# Substitutions in a nanobody against FosA

The starting design is a 119-residue nanobody modelled against a largely helical patch of FosA, the bacterial glutathione transferase that confers fosfomycin resistance. All structures and binding outcomes here come from computation rather than measurement.

Target sequence: MTITNINHITLAVSNIHRAFSFYKDVLGFKPLVKWDQGAYFLIGDFWFCLNVDLAREPQSCYTHYAFSVSSEDFEMMADKIQNSGAHIFKENTSPGESLYFLDPDGHKLEIHVGNSEARIAAKKANLGNWKNVEWFV

Starting design: QVQLQESGGGLVQPGGSLRLSCAASGFDLKYFAMSWVRQAPGEGREWVSTIDGFGGTTYYADSVKGRFTIARDNVKNTLYLLMDSLKSDDTAVYYCARLWLYRKRFKYWGQGTQVTVSS

The predicted pose of the binder on its target:
């Protein structure tokens, strides 16, 4: 018996209209439904959700969500995100292009060009600051 | 592919008016900061005006405040510079450019349109 995939992710937001506009208009997620307390989108086939939760507070930890973009679209998408006023919270130092930004509620997000195979290949060629590495591939 | 094409320049008398246009293709103008930049003969390029993406906040160089208005038409995907009370010092080639906020430089430029203010 096996978990086969992530079924959906839900992010807590304080203002559904502001959040909906960001994910629809800036990030280009396909809206399925919006109501007074939430919204559903698709990212390709992936089910992405917003839910109003006024207890939401920004977190200082590294937890973030990365969305894929093609190398051809990265520059334009990165610039669009910056033009929207999103805060950039760190510079990219990892293999593959990335932009690290906050959504309107302070969720840490990323757009990234690349995949796990490219990352593994790059790290096998140069571990950088990784220590005590155990490979399972 | 991104293209910008300016038009609407010409010869005008001091105190006259002109409207410059910049037709954009390959991207949606409303999402990006757009600028007008001018270059007088023998001079460097001088920033004139910027309109931000999304909300559309406008900014002007001190030399043109109150006389020039930057605007855009998102349906036609066209940037405008409305120039009033023109002076001989406004004589230049005018370029529209997309400001690349991610890299903090102008990325795409038009070919320019000549404005000549002369009696």
């Amino acid at each position: 018996m096996t978990i086969t995939n992530i079924n959906h992710i839900t992010l807590a937001v304080s203002n559904i209209h502001r959040a909906f506009s960001f994910y629809k208009d800036v990030l280009g997620f396909k809206p399925l439904v919006k109501w007074d307390q939430g919204a559903y989108f698709l990212i390709g086939d992936f089910w992405f959700c917003l839910n109003v939760d006024l207890a939401r507070e920004p977190q200082s930890c590294y937890t973030h969500y990365a969305f894929s973009v093609s190398s051809e679209d990265f520059e334009m998408m990165a610039d669009k995100i910056q033009n929207s006023g999103a805060h950039i919270f760190k510079e990219n130092t990892s293999p593959g292009e990335s932009l690290y930004f906050l959504d309107p509620d302070g969720h840490k997000l990323e757009i990234h060009v690349g995949n796990s195979e490219a990352r593994i290949a790059a790290k096998k060629a140069n571990l950088g600051n990784w220590k005590n590495v155990e490979w399972f591939v | 592919q991104v293209q910008l094409q300016e038009s609407g320049g010409g010869l005008v008398q001091p105190g006259g008016s002109l409207r410059l246009s910049c037709a954009a293709s390959g991207f949606d103008l409303k999402y990006f900061a757009m600028s007008w930049v001018r270059q007088a003969p023998g001079e460097g390029r001088e920033w004139v005006s910027t309109i931000d993406g999304f909300g559309g906040t406008t900014y002007y160089a001190d030399s043109v405040k109150g006389r020039f208005t930057i605007a855009r038409d998102n349906v036609k995907n066209t940037l405008y510079l409305l120039m009033d009370s023109l002076k001989s010092d406004d004589t230049a080639v005018y370029y529209c450019a997309r400001l690349w906020l991610y890299r903090k430089r102008f990325k795409y430029w038009g070919q320019g349109t000549q404005v000549t203010v002369s009696s």

Numbering is sequential along each chain, with no antibody scheme. In the binder's CDR1, F27 rests on target M76, Y31 on target K80, and F32 on target M76, D79 and K80, while the A33 backbone hydrogen-bonds to target N83. In CDR2, F54 lies against target V26, K80, N83 and S84. In CDR3, W100, L101 and Y102 line the target helix running from F74 to S84, and binder R98, R103 and K107 form salt bridges with target D79, E97 and E75, respectively. Every substitution is made in the binder, on the running best, which at first is this design.

1. Is it correct to say that the F54L design outperforms the running best? No, it is predicted to underperform. Binder F54 spans target V26, K80, N83 and S84, and with leucine the nanobody cannot be placed reliably. A broad, flat ring probably covers this patch better than a smaller, branched side chain.

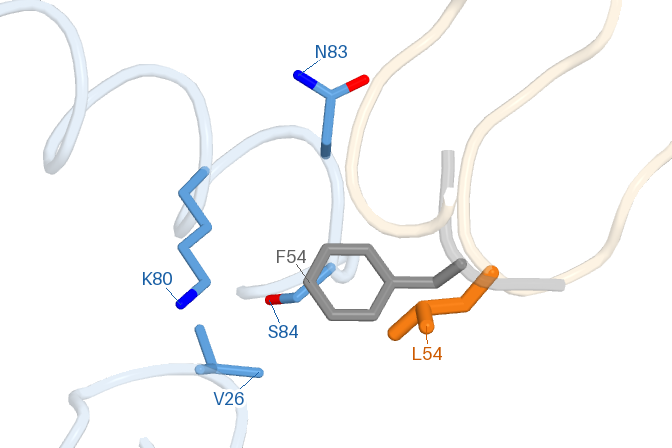
F54L beside target V26, K80, N83 and S84, with the old side chain in gray, the new one in orange and target residues in blue. Only one of the repeated predictions is pictured each time, with dashes for its possible hydrogen bonds; the description keeps to bonds found in a majority of the models.

2. How does Y31F look for binding? Poor; predicted binding deteriorates. Binder Y31 leans on target K80, whereas the phenylalanine design has no dependable pose. Only the hydroxyl is removed, so its polarity seems to matter, although the starting contacts show no hydrogen bond to explain why.

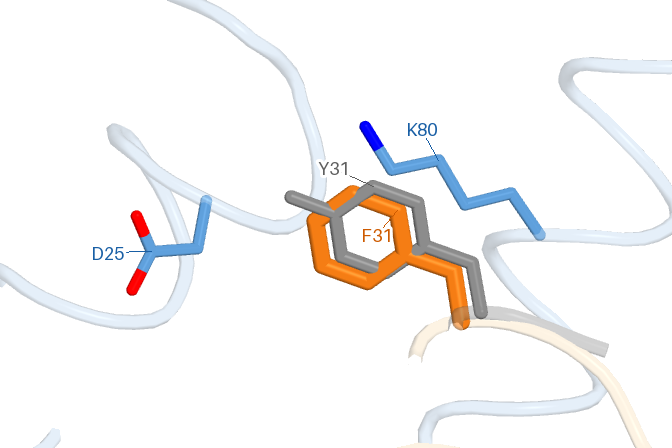
Y31F with target D25 and K80.

3. Does Y102N improve complementarity at the interface? No, modelled binding worsens greatly. Binder Y102 nestles against target F74, A78, Q82 and L99, and its backbone hydrogen-bonds to target D79. The asparagine design's position is uncertain, but a short polar amide is unlikely to replace a ring on this mostly hydrophobic surface.

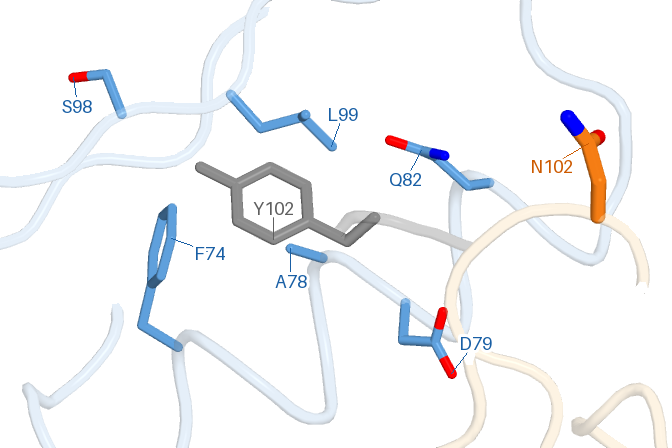
Y102N laid onto the earlier design's pose, with target F74, A78, D79, Q82, S98 and L99.

4. Which direction does predicted binding move with A33G? Downward. Binder A33 hydrogen-bonds to target N83 through its backbone, which glycine could also do, yet no trustworthy arrangement emerges. Removing the methyl group may loosen the backbone that presents this bond.

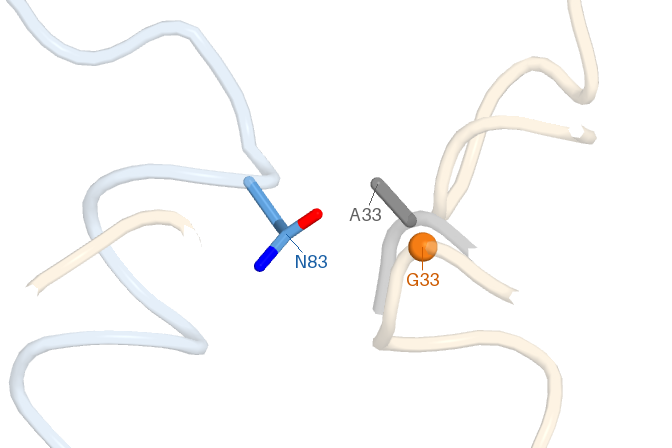
A33G with target N83.

5. Does the L101H design outperform the running best? No, it is expected to bind less well. Binder L101 lies on target Q82 and N83, with a backbone hydrogen bond to target D79. The histidine design is too uncertainly placed to read its contacts, though a polar ring may fit less snugly than leucine.

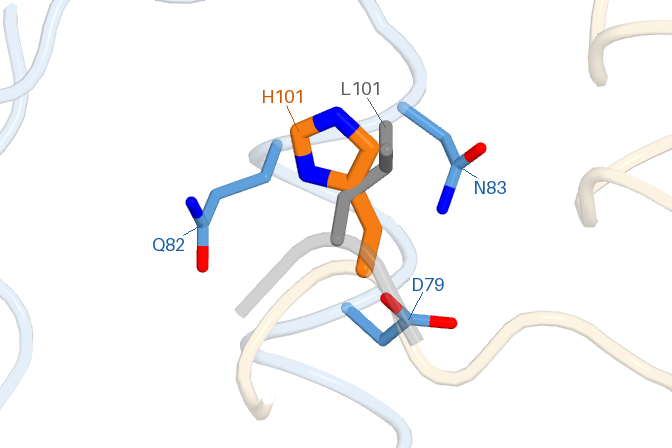
L101H with target D79, Q82 and N83.

6. How does F27V look for binding? Unremarkable, with predicted binding about the same. Binder F27 touches target M76, while valine makes no lasting contact, and binder R98 also loses its packing on that methionine. These contacts appear to contribute little here. The starting design remains the running best.

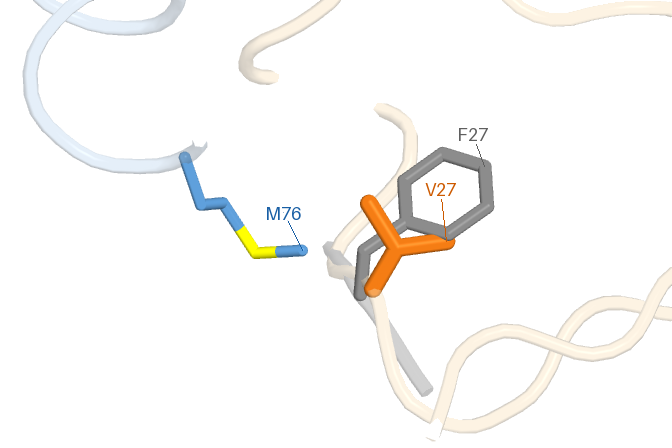
F27V with target M76.

7. Does Y31L improve the fit to the target? No, computed binding is far worse. The ring of binder Y31 rests on target K80, and the leucine design finds no convincing pose. Since phenylalanine costs less at this position, both the ring and its hydroxyl probably contribute.

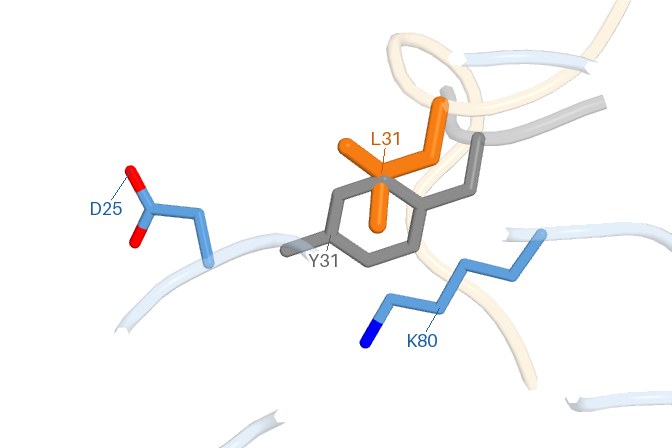
Y31L with target D25 and K80.

8. Which way does predicted binding move with W100N? Sharply upward, and this design becomes the running best. Binder W100 presses a bulky indole against the acidic target residues E75 and D79. Asparagine stays against D79 and adds a hydrogen bond to E75, suggesting that a compact donor suits these carboxylates better. The gain comes even though binder R98 leaves target M76 and binder Y102 loses its backbone bond to target D79.

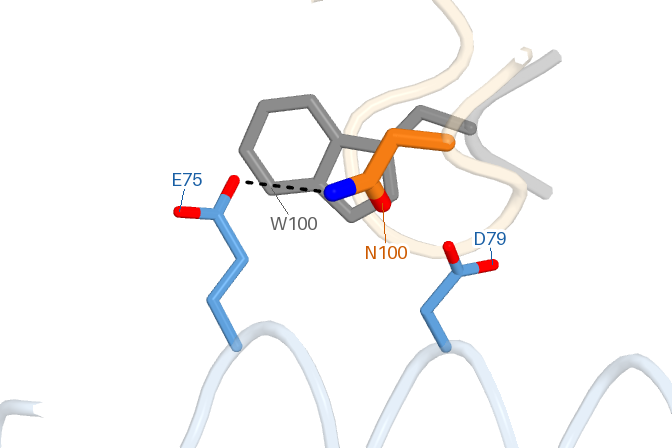
W100N with target E75 and D79.

9. Is it correct to say that L99I improves on the running best? No, it is predicted to underperform. Binder residue 99 only grazes target D79, whether leucine or isoleucine, so the contacts do not explain the loss. Branching closer to the backbone might disturb the shape of CDR3.

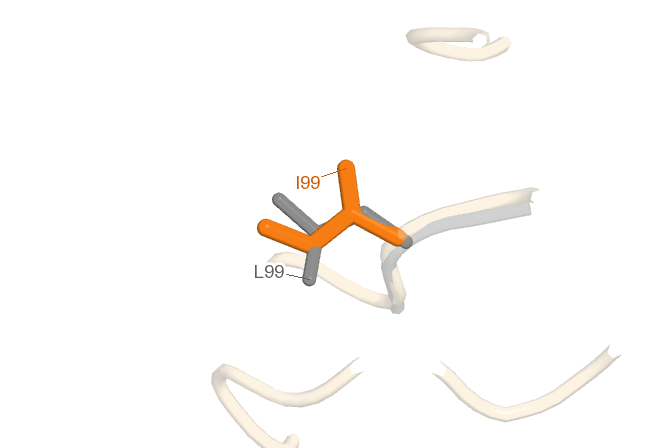
L99I in the binder, with no target residue close enough to be drawn.

10. How does L101H look now that the binder carries N100? Poor; modelled binding deteriorates again. Binder L101 rests on target Q82 and N83, and its backbone bonds to target D79 and Q82. Histidine keeps the D79 bond and the N83 packing and adds a hydrogen bond to N83, but loses its hold on Q82. The new bond apparently does not repay that loss.

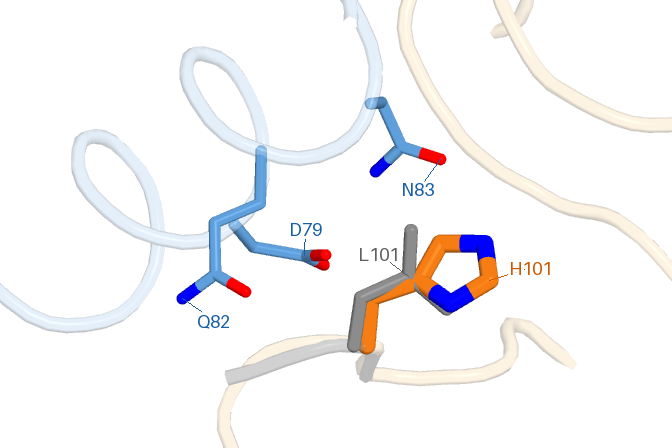
L101H with target D79, Q82 and N83.

11. Does F32E improve complementarity? No, predicted binding falls steeply. Binder F32 covers target M76, D79 and K80, and the glutamate design has no reliable placement. The substitution probably both strips hydrophobic cover from M76 and brings a repelling negative charge near D79.

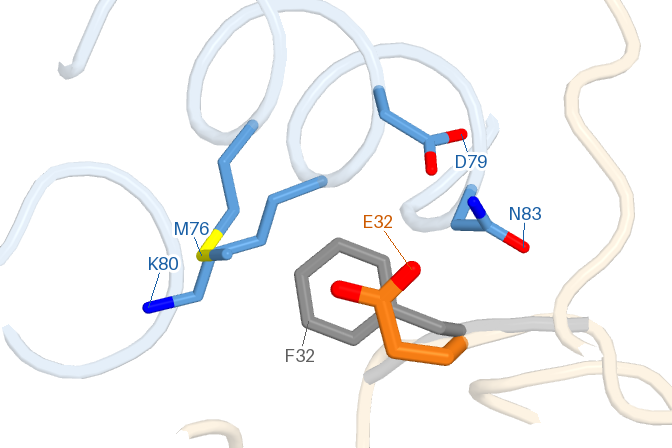
F32E laid onto the earlier design's pose, with target M76, D79, K80 and N83.

12. Which direction does computed binding move with L99F and K107R together? Upward, and both are carried forward in the running best. Binder F99, like the leucine before it, merely brushes target D79. Binder R107 keeps the salt bridge to target E75 but not lysine's packing against it. Arginine may pair better with the carboxylate, or phenylalanine may brace the loop, but the contacts settle neither idea and neither substitution can be credited alone.

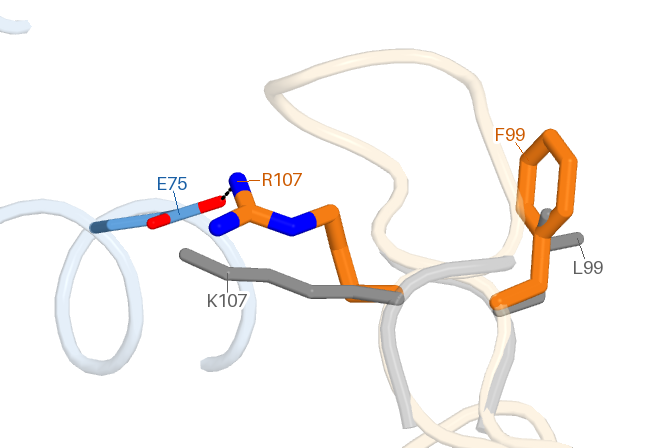
Binder substitutions L99F and K107R with target E75.

13. Does the R98I design outperform the running best? Yes, by a wide predicted margin, and it takes over as the running best. By now binder R98 only skims target M76 and D79, without its starting salt bridge, whereas isoleucine settles against M76. Elsewhere, binder V2 gains contact with target M76, binder N100 a hydrogen bond to target D79, and binder Y108 a hydrogen bond to target E75. Trading a long, underused charged side chain for a compact hydrophobic one plausibly lets the surrounding surface seat more closely.

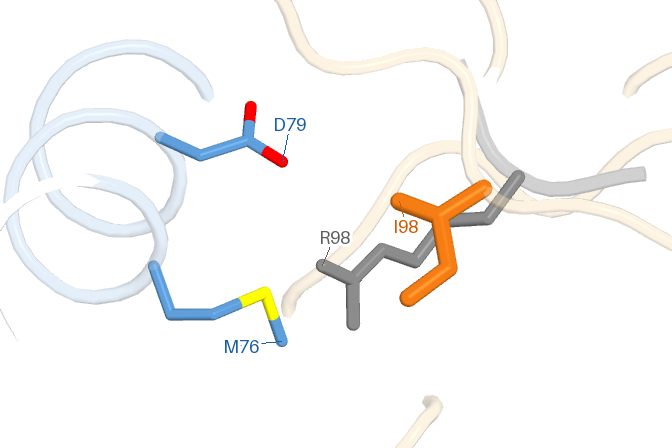
R98I with target M76 and D79.

14. How does N100W look for binding? Very poor; predicted binding deteriorates greatly. Binder N100 hydrogen-bonds to target E75 and D79, while tryptophan only lies against them and target M76. Binder I98 loses target M76, and binder L101 loses its backbone bond to target Q82. Binder Y102 gives up a hydrogen bond to target E97 while gaining contacts with target D79 and Q82. The indole seems both to remove useful polar bonds and to displace its neighbours.

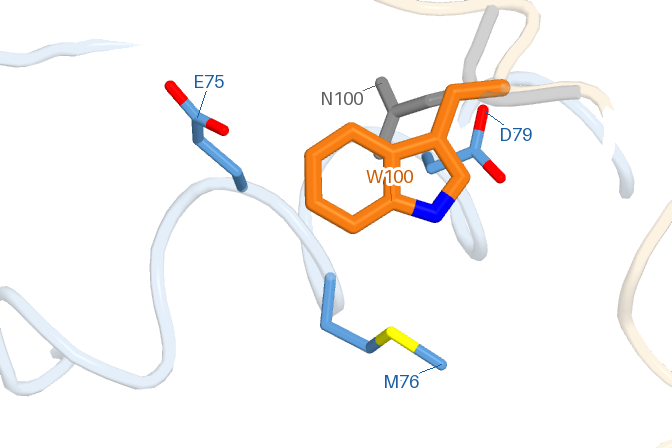
N100W with target E75, M76 and D79.

15. Do F54E and Y108R together improve complementarity? No, modelled binding worsens. Glutamate keeps none of binder F54's steady contacts with target V26, K80, N83 and S84. Binder R108 still touches target M76 but lacks tyrosine's hydrogen bond to target E75. Binder N100 exchanges its bonds to target E75 and D79 for a bond to the E75 backbone, and binder L101 loses its backbone bond to target Q82. The loss of either aromatic residue could be responsible, and this design cannot separate them.

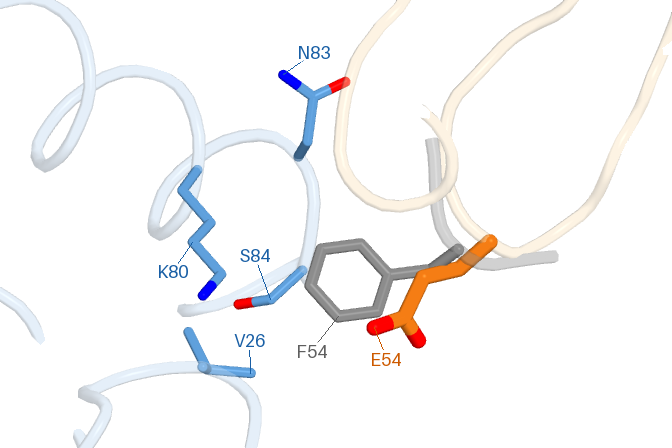
F54E with target V26, K80, N83 and S84.

16. Which way does predicted binding move with F32Y and N100W together? Steeply downward. Binder Y32 keeps phenylalanine's contacts with target M76, D79 and K80 and adds a hydrogen bond to the M76 backbone. Binder W100 again forfeits the hydrogen bonds to target E75 and D79, with much the same changes among its neighbours as in design 14. That design shows that N100W alone suffices for a large drop, so the effect of F32Y remains unknown.

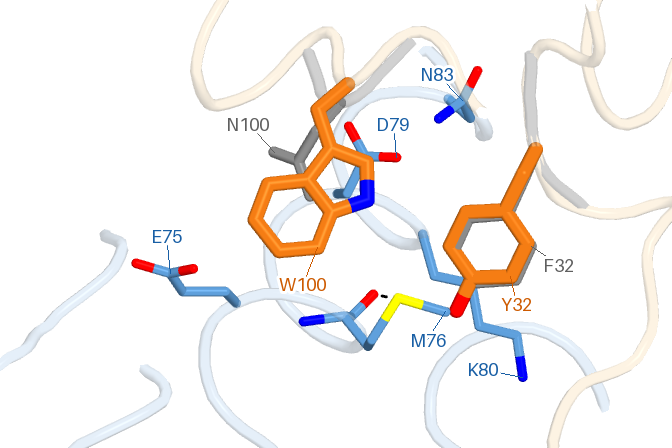
F32Y and N100W with target E75, M76, D79, K80 and N83.

17. Is it correct to say that the G53Q design outperforms the running best? No, it is predicted to fall far short. Binder G53 hardly reaches target N83, while glutamine lies against it and hydrogen-bonds to its side chain and backbone. Binder Y31 also gains contact with target D25. However, neighbouring binder F54 comes away from target V26, K80 and N83. Glycine probably provides the room or backbone shape that seats this ring, which appears to be worth more than the added bonds.

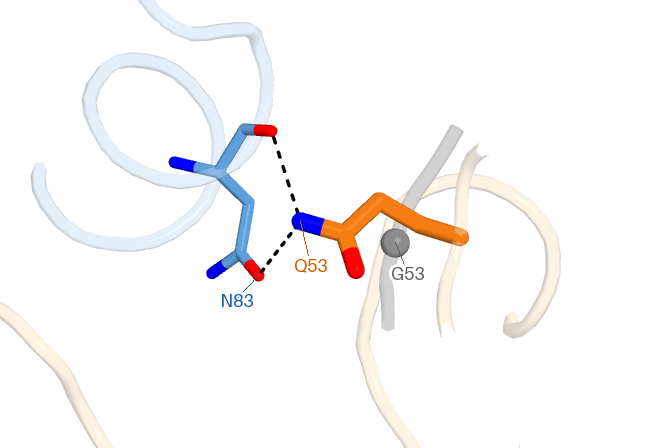
G53Q with target N83.

18. How does F32L look for binding? Poor; computed binding declines. Leucine touches target M76, D79 and K80 just as binder F32 does, but binder Y108 loses its hydrogen bond to target E75. The penalty is milder than with glutamate, suggesting that hydrophobicity does part of the job here and the ring's shape does the rest.

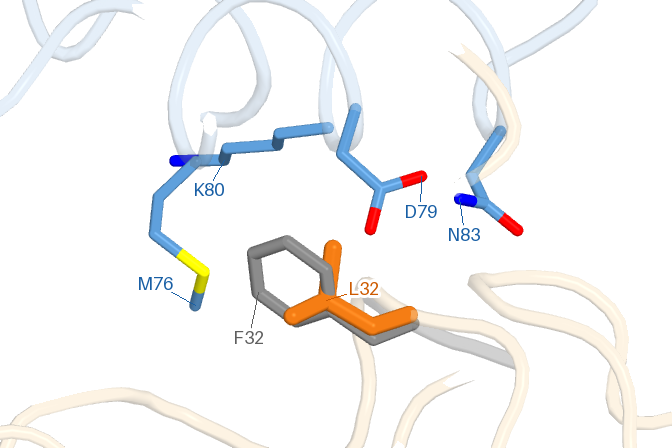
F32L with target M76, D79, K80 and N83.

The best design overall is design 13, which carries R98I, L99F, W100N and K107R. It is predicted to bind far better than the starting design, and its interface is modelled with confidence.

Final design: QVQLQESGGGLVQPGGSLRLSCAASGFDLKYFAMSWVRQAPGEGREWVSTIDGFGGTTYYADSVKGRFTIARDNVKNTLYLLMDSLKSDDTAVYYCAIFNLYRKRFRYWGQGTQVTVSS

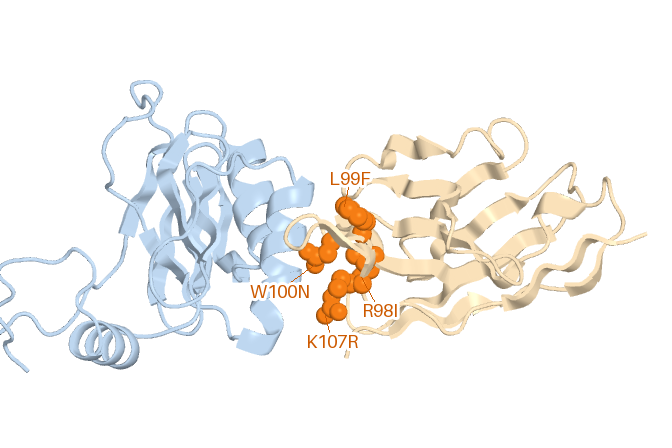
The whole final complex, with the target in pale blue, the binder in pale orange and the side chains that differ from the start as orange spheres.

Against this face of FosA, the predictions favor hydrophobic cover along the helix and polar partners for the acidic residues. The largest gains come from a compact hydrogen-bond donor, binder N100, facing target E75 and D79, and a compact hydrophobic residue, binder I98, on target M76. Binder R103 and R107 supply positive charge beside target E75, with R103 also reaching target E97, and binder Y108 adds a hydrogen bond to E75. The support for binder F99 and R107 applies only to the pair.

The predictions also favor aromatic rings on the binder: Y31, hydroxyl included, on target K80; F32 across target M76, D79 and K80; F54 beside target V26 and N83; and Y102 on target F74, A78 and L99. Binder A33 and L101 offer backbone hydrogen bonds to the helix and fare better than glycine and histidine, respectively. Binder F27 appears less demanding, tolerating valine in the starting design.

What the predictions disfavor in the binder is tryptophan at 100, negative charge at 32, isoleucine at 99, glutamine in place of G53, and smaller side chains in place of the rings at 31, 32, 54 and 102. An added hydrogen bond is not expected to help when it unseats the packing around it.